Mutating a minibinder against quinol monooxygenase YgiN

The target was quinol monooxygenase YgiN from Actinomycetes.

Target sequence: MTLCHPPLTGAEIAIIGQGVIDESRRADLMERLEVLRRIAADEPGTLAWQWYCDLKDPSVLCVYELYSDREALDLHREHVLHLLPGVGECFSTPIAPRRVRPMASRA

Starting binder: SRNARKRRILREAKEAALRIAREKLRQARDPEDREILRKLIAQAEDVDVDAADDDELFDVYIFFQLLNEIINYRFGGTGELAEILARFFEN

Backbone model:
């Protein structure tokens, strides 16, 4: 039995966030997300790259991205920078990402 | 330094984004448009550019770029915020 990804080392950076989809642009957004997913799938340091809709409001897009370390995150950003123009037009409220780490810190 | 310059550019972007969004809110009559603009303003106000670590500056850039695109697409724009953000990658 395997969980969604390997046990965390503590060096990982995750991105969680949500935004509100402009419904007139949903189809375009889904096409754009698929391209981004394929890029992420080819990146060894991108451990997860997923998007969801809120159970109560399908217009609310929730994202989860997991990177093995900061260098992996930076590499993904470099790979997708040229794809960012136009993404904002698909939203009525932009994604407000939050960086998080595994809850394993010790003082 | 490059990160100090990027931070200054992002402060300028935040100030412009808030001014533009507040101006659009004063003009907006449609309740849905007004609610979207209130949310954009609240999100932009919540961004503390000075508290962001150097490695978070790109995330702040992305946020303002997305916000710029929403404003321009839905409410019309002057290009001011786009010009500010374009300087983020110079140097």
């Amino acid at each position: 039995m395997t969980l969604c990804h390997p046990p965390l080392t503590g060096a990982e950076i995750a991105i969680i966030g949500q935004g509100v989809i402009d419904e007139s642009r949903r189809a375009d957004l889904m096409e754009r997300l698929e391209v981004l997913r394929r890029i992420a799938a080819d990146e060894p340091g991108t451990l997860a790259w997923q998007w969801y809709c809120d159970l109560k409001d399908p217009s609310v897009l929730c994202v989860y991205e997991l990177y093995s370390d900061r260098e992996a995150l930076d590499l993904h950003r470099e790979h997708v920078l040229h794809l960012l123009p136009g993404v904002g037009e698909c939203f009525s409220t932009p994604i407000a990402p939050r960086r998080v780490r595994p809850m394993a810190s010790r003082a | 330094s490059r990160n100090a310059r990027k931070r200054r550019i992002l402060r300028e972007a935040k100030e412009a984004a808030l001014r533009i969004a507040r101006e659009k809110l004063r003009q907006a009559r449609d309740p849905e448009d007004r609610e979207i603009l209130r949310k954009l303003i609240a999100q932009a106000e919540d961004v503390d550019v000075d508290a962001a670590d150097d490695d978070e500056l790109f995330d702040v850039y992305i946020f303002f770029q997305l916000l710029n695109e929403i404003i321009n697409y839905r409410f019309g724009g002057t290009g001011e915020l786009a010009e500010i953000l374009a300087r983020f990658f110079e140097n």

All structures and outcomes described here came from a structure prediction model rather than from measurement, and real binding may differ.

Mutant 1. D59->G/R74->Q was predicted to make binding much weaker than in the starting design, which remained the current lead. Binder D59 had formed salt bridges with target R77 and R99, while binder R74 had paired with target D22 and lain against S92. The mutant could not be placed reliably on the target. Both charges had gone at once, and glycine may also have destabilized the third helix, so the blame could not be apportioned.

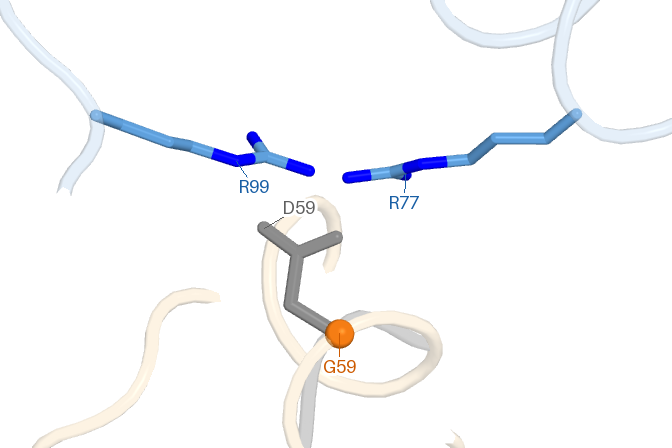
D59->G overlaid on the earlier pose near target R77 and R99, with the old side chain gray, the new one orange and target residues blue. Here and below, any dashes link polar atoms that lie close in one sampled model; some don't hold up in repeat predictions, and the text doesn't count them.

Mutant 2. The I36->F/F63->Y/L66->R variant was modelled as a worse binder than the current lead. Binder F36 still met target S92, and Y63 added target A96 to its contact with P94. Binder L66, however, had covered target V87, G88 and P94, whereas arginine reached only G88. Binder L40, I70 and R74 also lost contacts around target S92 and P94. A charge on this nonpolar patch was a plausible culprit, though it was not tested alone.

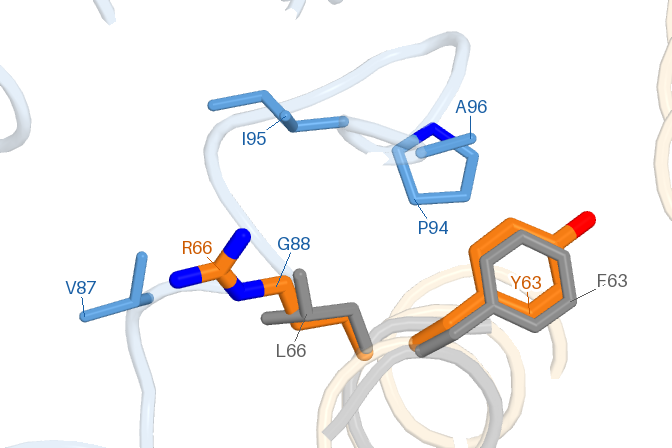
L66->R and F63->Y beside target V87, G88, P94, I95 and A96.

Mutant 3. The binder was altered by I36->L/Q43->L/Y73->N, and its predicted grip loosened sharply, leaving no trustworthy model of the complex. In the lead, binder I36 touched target S92, Q43 hydrogen-bonded to the backbone of target P94, and Y73 lay against target R25 and E89. Leucine could not have made that hydrogen bond, and asparagine offered much less surface than tyrosine. Either might have mattered.

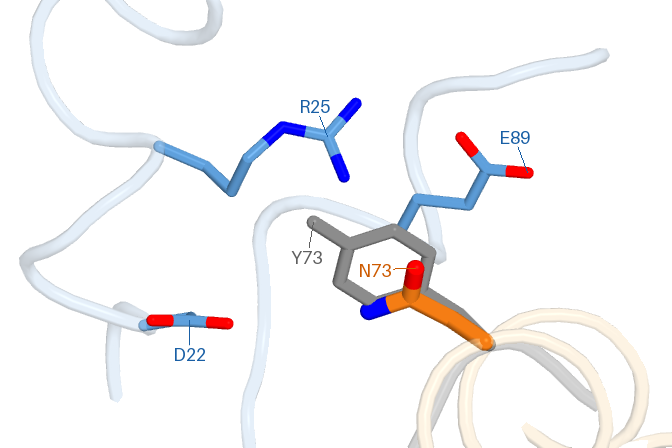
Y73->N near target D22, R25 and E89.

Mutant 4. With I62->V/R74->F introduced, binding was expected to weaken greatly, and again the model found no convincing arrangement. Valine shortened the binder side chain that had reached target L84, and phenylalanine could not replace the salt bridge from binder R74 to target D22. As in mutant 1, R74 had been changed alongside another residue, so its importance was only suggested.

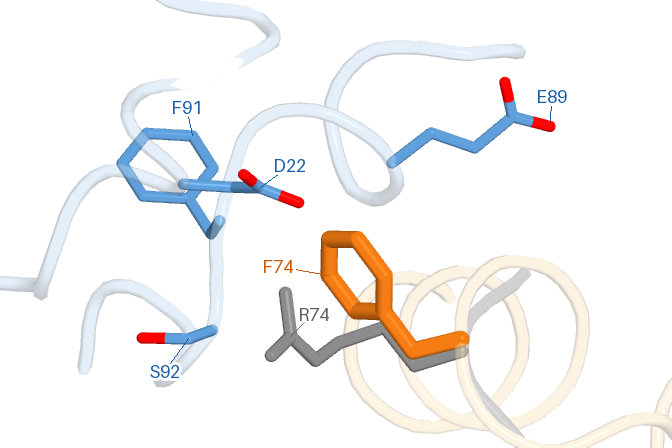
R74->F overlaid on the earlier pose near target D22, E89, F91 and S92.

Mutant 5. L66->F, set against the current lead, came out equivalent in predicted binding and was not kept. The ring covered the same target residues as the leucine: V87, G88 and P94. Binder D59 picked up target P97 and binder E69 engaged target E89, while binder R74 drew away from target S92. The patch apparently accepted a larger hydrophobic group without rewarding it.

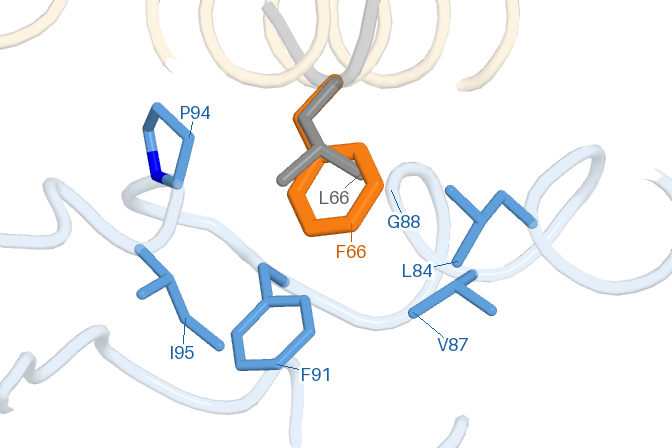
L66->F among target L84, V87, G88, F91, P94 and I95.

Mutant 6. The model suggested that L40->W left affinity lower than before. Binder L40, in the second helix, had rested on target P94, and tryptophan exchanged that contact for a hydrogen bond to the backbone of target S92. Meanwhile, binder I70 and R74 both lost S92, and R74 lost its salt bridge to target D22. The bulky indole may have disturbed the fit of its neighbors.

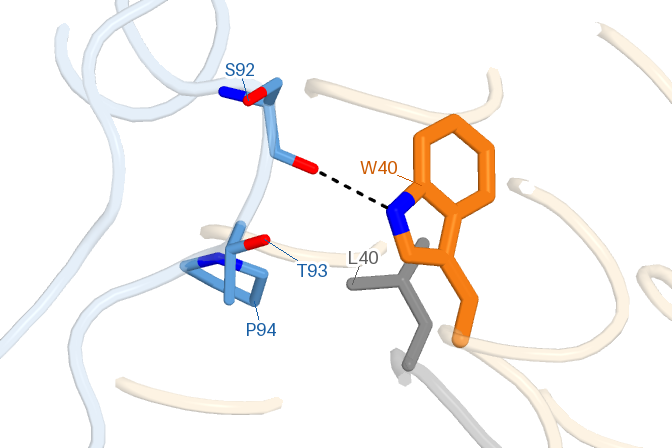
L40->W beside target S92, T93 and P94.

Mutant 7. L40->N made predicted binding much stronger, and this mutant became the current lead. Asparagine also traded the contact with target P94 for a hydrogen bond to the S92 backbone, but the only other loss was the packing of binder Q43 against P94. Since tryptophan had bonded to the same residue, that bond alone could not explain the gain. More likely, a compact polar group satisfied the exposed loop backbone without crowding binder I70 and R74.

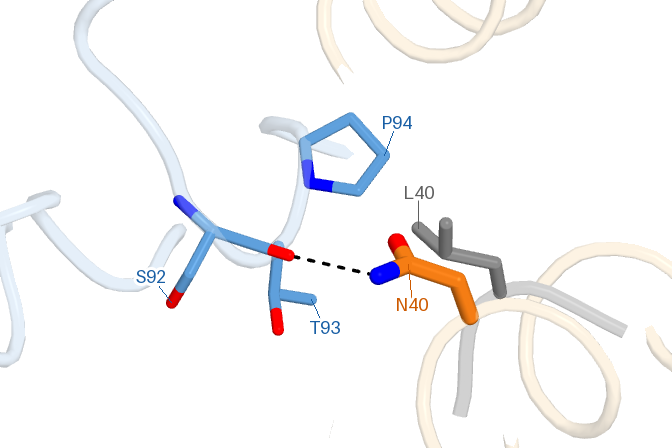
L40->N beside target S92, T93 and P94.

Mutant 8. The F63->Y/N72->Q variant was computed to be about as good a binder as the current lead, and was set aside. Binder F63 by now touched target P94 and A96, and tyrosine did the same, while binder Q43 gained a contact with A96. Binder position 72 made no persistent contact with either amide. Little had changed at the interface, in keeping with the outcome.

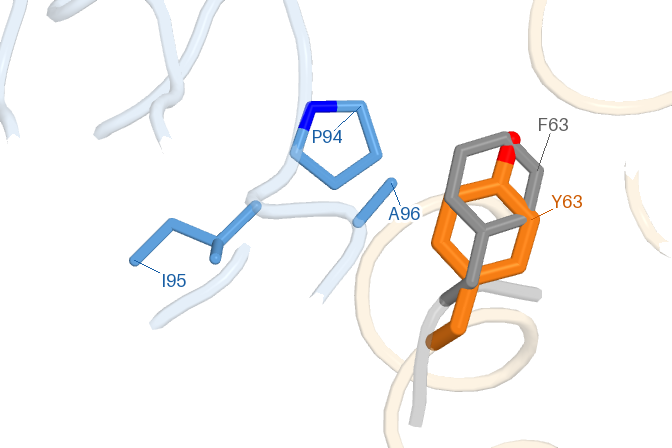
F63->Y against target P94, I95 and A96.

Mutant 9. The binder received F63->W, which kept its modelled grip much as it was, so the lead stood. The indole lay on target P94 and A96 just as the phenyl ring had, although binder D55 lost its salt bridge to target R99. The site seemed to accommodate aromatic rings of different sizes, as a fairly open surface would.

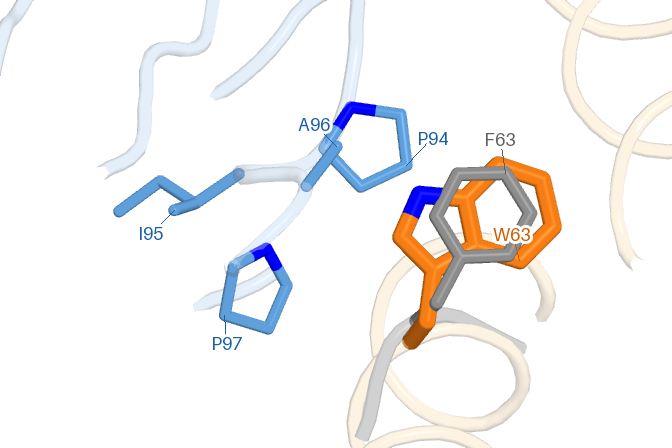
F63->W against target P94, I95, A96 and P97.

Mutant 10. Once E56->D/L66->I/Y73->S was introduced, binding was predicted to weaken. Binder D56 formed a salt bridge with target R99, which E56 had merely lain against, but binder D55 lost its own bridge to that arginine. Isoleucine at binder position 66 no longer reached target V87, and serine at 73 kept target E89 but gave up R25. The salt bridge had only moved, and the lost packing probably tipped the balance.

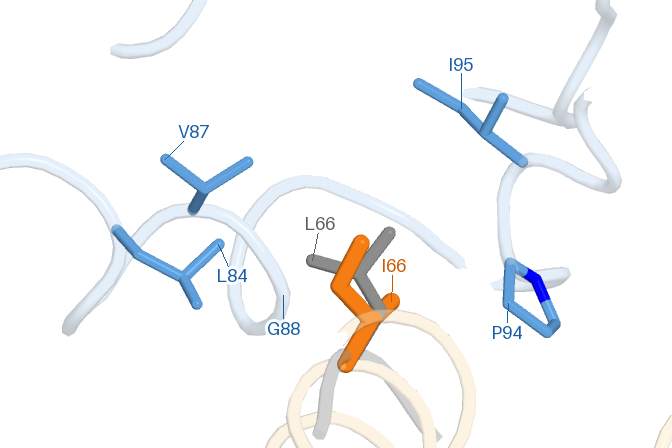
L66->I near target L84, V87, G88, P94 and I95.

Mutant 11. F63->S/Y73->E, compared with the current lead, was far worse in the prediction. Serine removed the binder's ring from target P94 and A96 and only grazed I95 and P97. Glutamate at binder position 73 gained a salt bridge to target R25, but also sat close to the like charge of target E89. Binder I70 lost target S92 as well. Lost nonpolar cover and repulsion could each have outweighed the new ion pair.

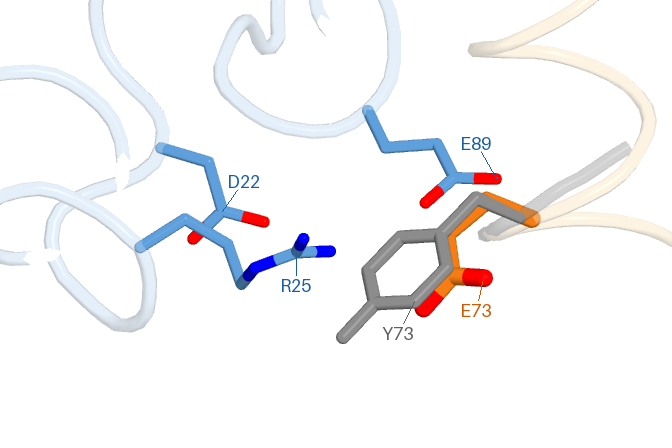
Y73->E near target D22, R25 and E89.

Mutant 12. The model indicated that L66->F/I70->A raised affinity, and this became the current lead. Binder F66 lay on target L84, V87 and G88. Binder I70 had pressed against the target loop from F91 to P94, whereas alanine only brushed that region. Binder L67 now reached target P94, and binder E69 reached target E89. L66->F alone had been neutral in an earlier background, which pointed to the alanine or to the pairing. Perhaps a smaller side chain let the helix settle around the larger ring.

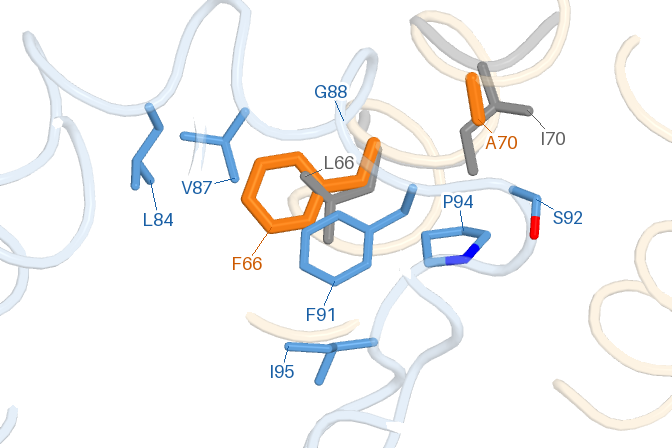
L66->F and I70->A among target L84, V87, G88, F91, S92 and P94.

Mutant 13. D59->N was expected to make binding weaker. The binder's aspartate had formed salt bridges with target R77 and R99, and asparagine retained only a hydrogen bond to R77. Because the two side chains are nearly identical in shape, this single mutation was good evidence that the negative charge itself mattered between the arginines.

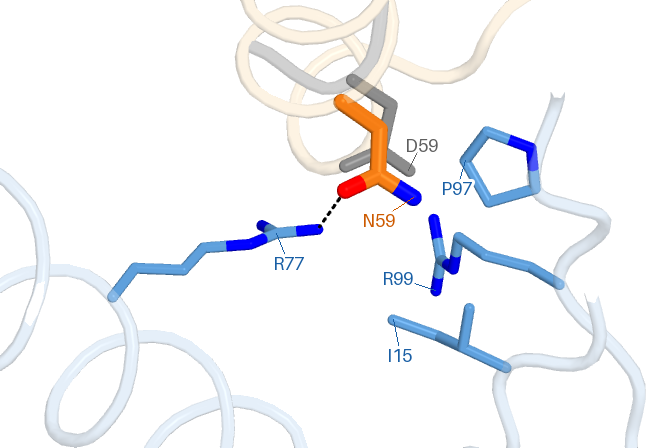
D59->N near target I15, R77, P97 and R99.

Mutant 14. The K39->R/F63->Y/E83->R variant was predicted to be a better binder, and it took over as the current lead. Binder K39 had scarcely reached target T93, but arginine lay against V20 and T93 and hydrogen-bonded to S92 and T93. Binder N40 also gained a hydrogen bond to T93. Binder Y63 covered target P94 and A96, where the lead's F63 had met only A96. Binder position 83 stayed off the target, and binder F89 lost target L81. The richer polar network made R39 the likeliest contributor, though no mutant isolated it.

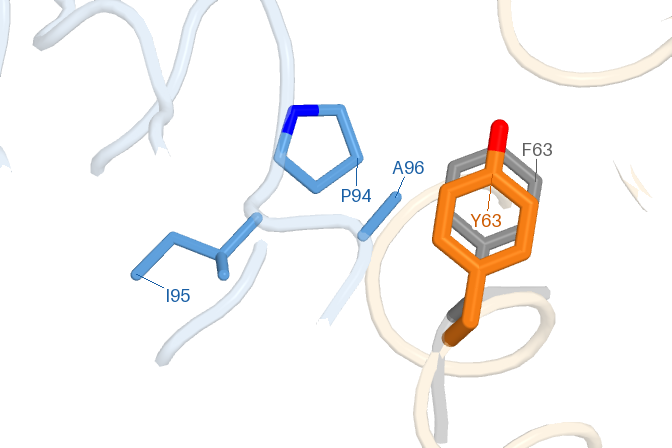
F63->Y beside target P94, I95 and A96.

Mutant 15. The binder was changed by I36->A/N40->H/E69->Q, and its computed grip slackened greatly. Binder A36 no longer reached target S92. Histidine at 40 lost the asparagine's hydrogen bonds to target S92 and T93, and neighboring binder R39 lost much of its hold too. Binder Q69 still hydrogen-bonded to the backbone of target G86, V87 and G88, adding L84 but losing contact with E89. The damage therefore seemed to center on the second helix.

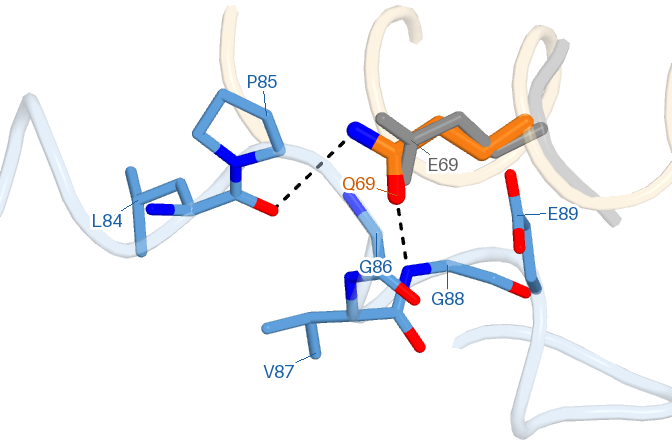
Mutation E69->Q along the target stretch from L84 to E89.

Mutant 16. With N40->Q/Q43->K/A70->P in the binder, binding was predicted to fall steeply, and no dependable complex emerged. Glutamine lengthened the binder side chain that had bonded to target S92 and T93, and lysine replaced the amide bonded to the backbone of target P94. Proline at binder position 70, close to the same loop, probably distorted the third helix. Any of these might have been enough.

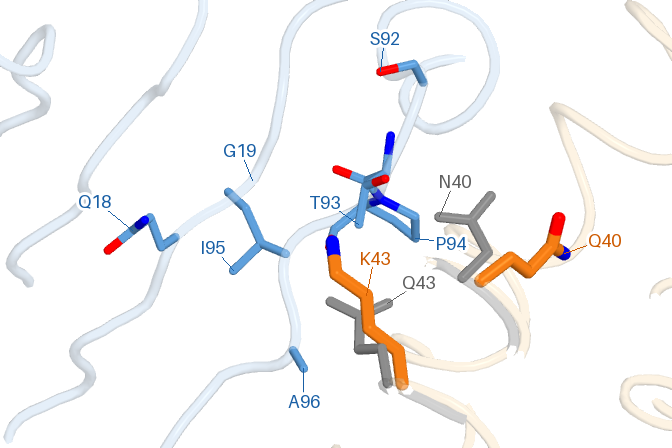
Q43->K and N40->Q overlaid on the earlier pose near target Q18, G19 and S92 to A96.

Mutant 17. N40->D/E69->R, relative to the current lead, was modelled as far worse, with its position on the target unresolved. Aspartate lacked the side-chain hydrogen-bond donor of binder N40, which had engaged target S92 and T93. Binder E69 had probably been accepting hydrogen bonds from the backbone of target G86, V87 and G88, a role arginine could not fill. Both mutations plausibly mismatched donors and acceptors.

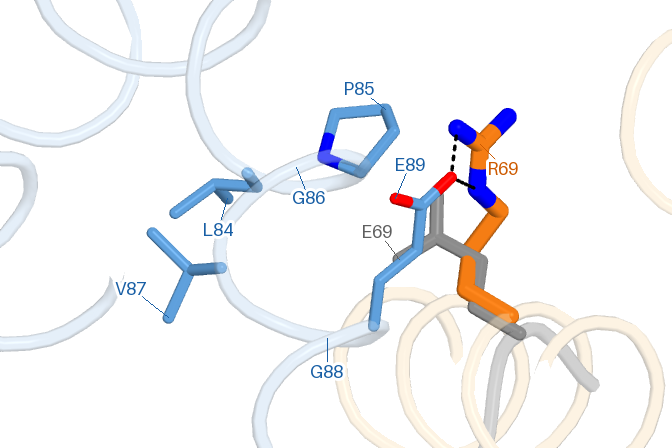
E69->R along the target stretch from L84 to E89.

Mutant 18. The model suggested that I36->V left affinity where it was, and the lead was retained. Valine still touched target S92, so the shorter branched side chain seemed sufficient. Binder R39 lost its packing against target T93, and binder R74 lost its salt bridge to target D22, without evident cost. That particular bridge was apparently dispensable in this background.

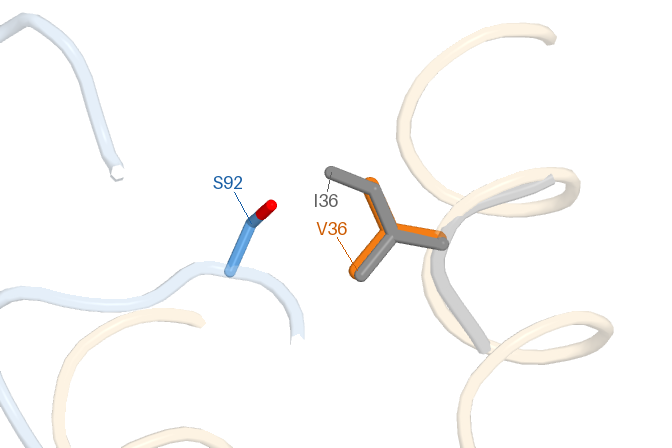
I36->V beside target S92.

Mutant 19. L67->W made no real difference to predicted binding and was not adopted. Binder position 67 touched target P94 with either side chain, and the other contacts were unchanged. The extra bulk appeared to find nothing further to grip.

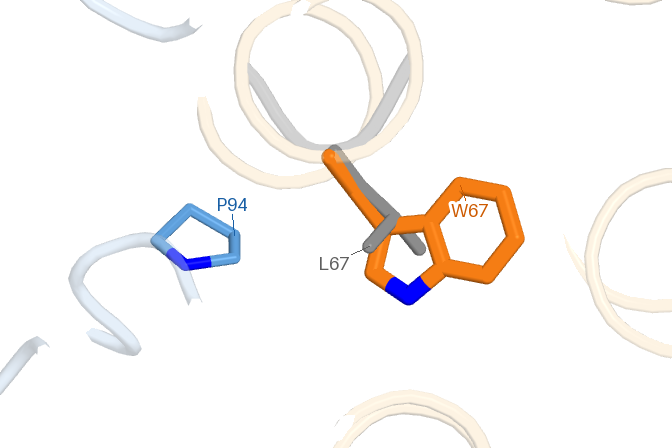
L67->W beside target P94.

The best design overall was mutant 14, which carried K39->R/L40->N/F63->Y/L66->F/I70->A/E83->R relative to the start. It was predicted to bind far better than the starting design, with a confidently modelled interface.

Final binder: SRNARKRRILREAKEAALRIAREKLRQARDPEDREILRRNIAQAEDVDVDAADDDELFDVYIYFQFLNEAINYRFGGTGELARILARFFEN

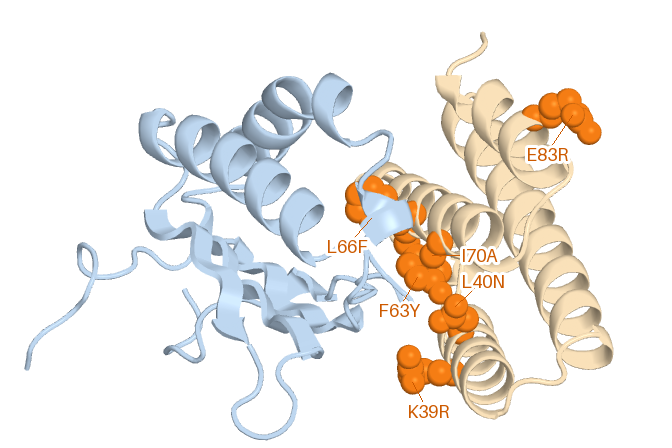
The whole final complex, with the target pale blue, the binder pale orange and the side chains that differ from the start shown as orange spheres.

Taken together, the predictions favored a binder that met the target's S92 to P94 loop with well-fitted hydrogen-bonding groups. Asparagine at binder position 40 was the clearest gain, supported by R39 and Q43, with isoleucine or valine at 36. Tryptophan at 40 was unfavorable, and histidine, glutamine and aspartate there appeared only in combinations that fared badly.

Across the target's nonpolar surface, the predictions favored hydrophobic cover from the third helix: binder F58 and I62 toward target L81 and L84, an aromatic ring at binder 63 over target P94 and A96, and phenylalanine at 66 paired with a small alanine at 70. Extra bulk at 63 or 67 brought no benefit. Mutants containing serine at 63, arginine or isoleucine at 66, or proline at 70 all lost ground, although each carried other changes.

Around that center, the models favored acidic binder residues at 55 and 59 facing target R70, R77 and R99, and even a neutral amide at 59 was costly. Binder E69 suited the backbone of target G86 to G88, and binder Y73 lay against both target R25 and E89. Binder R74 paired with target D22, though that bridge was not always needed. On the more tentative evidence of combined mutations, the changes to avoid were a positive charge at binder 69, a small or acidic side chain at 73, and loss of the arginine at 74.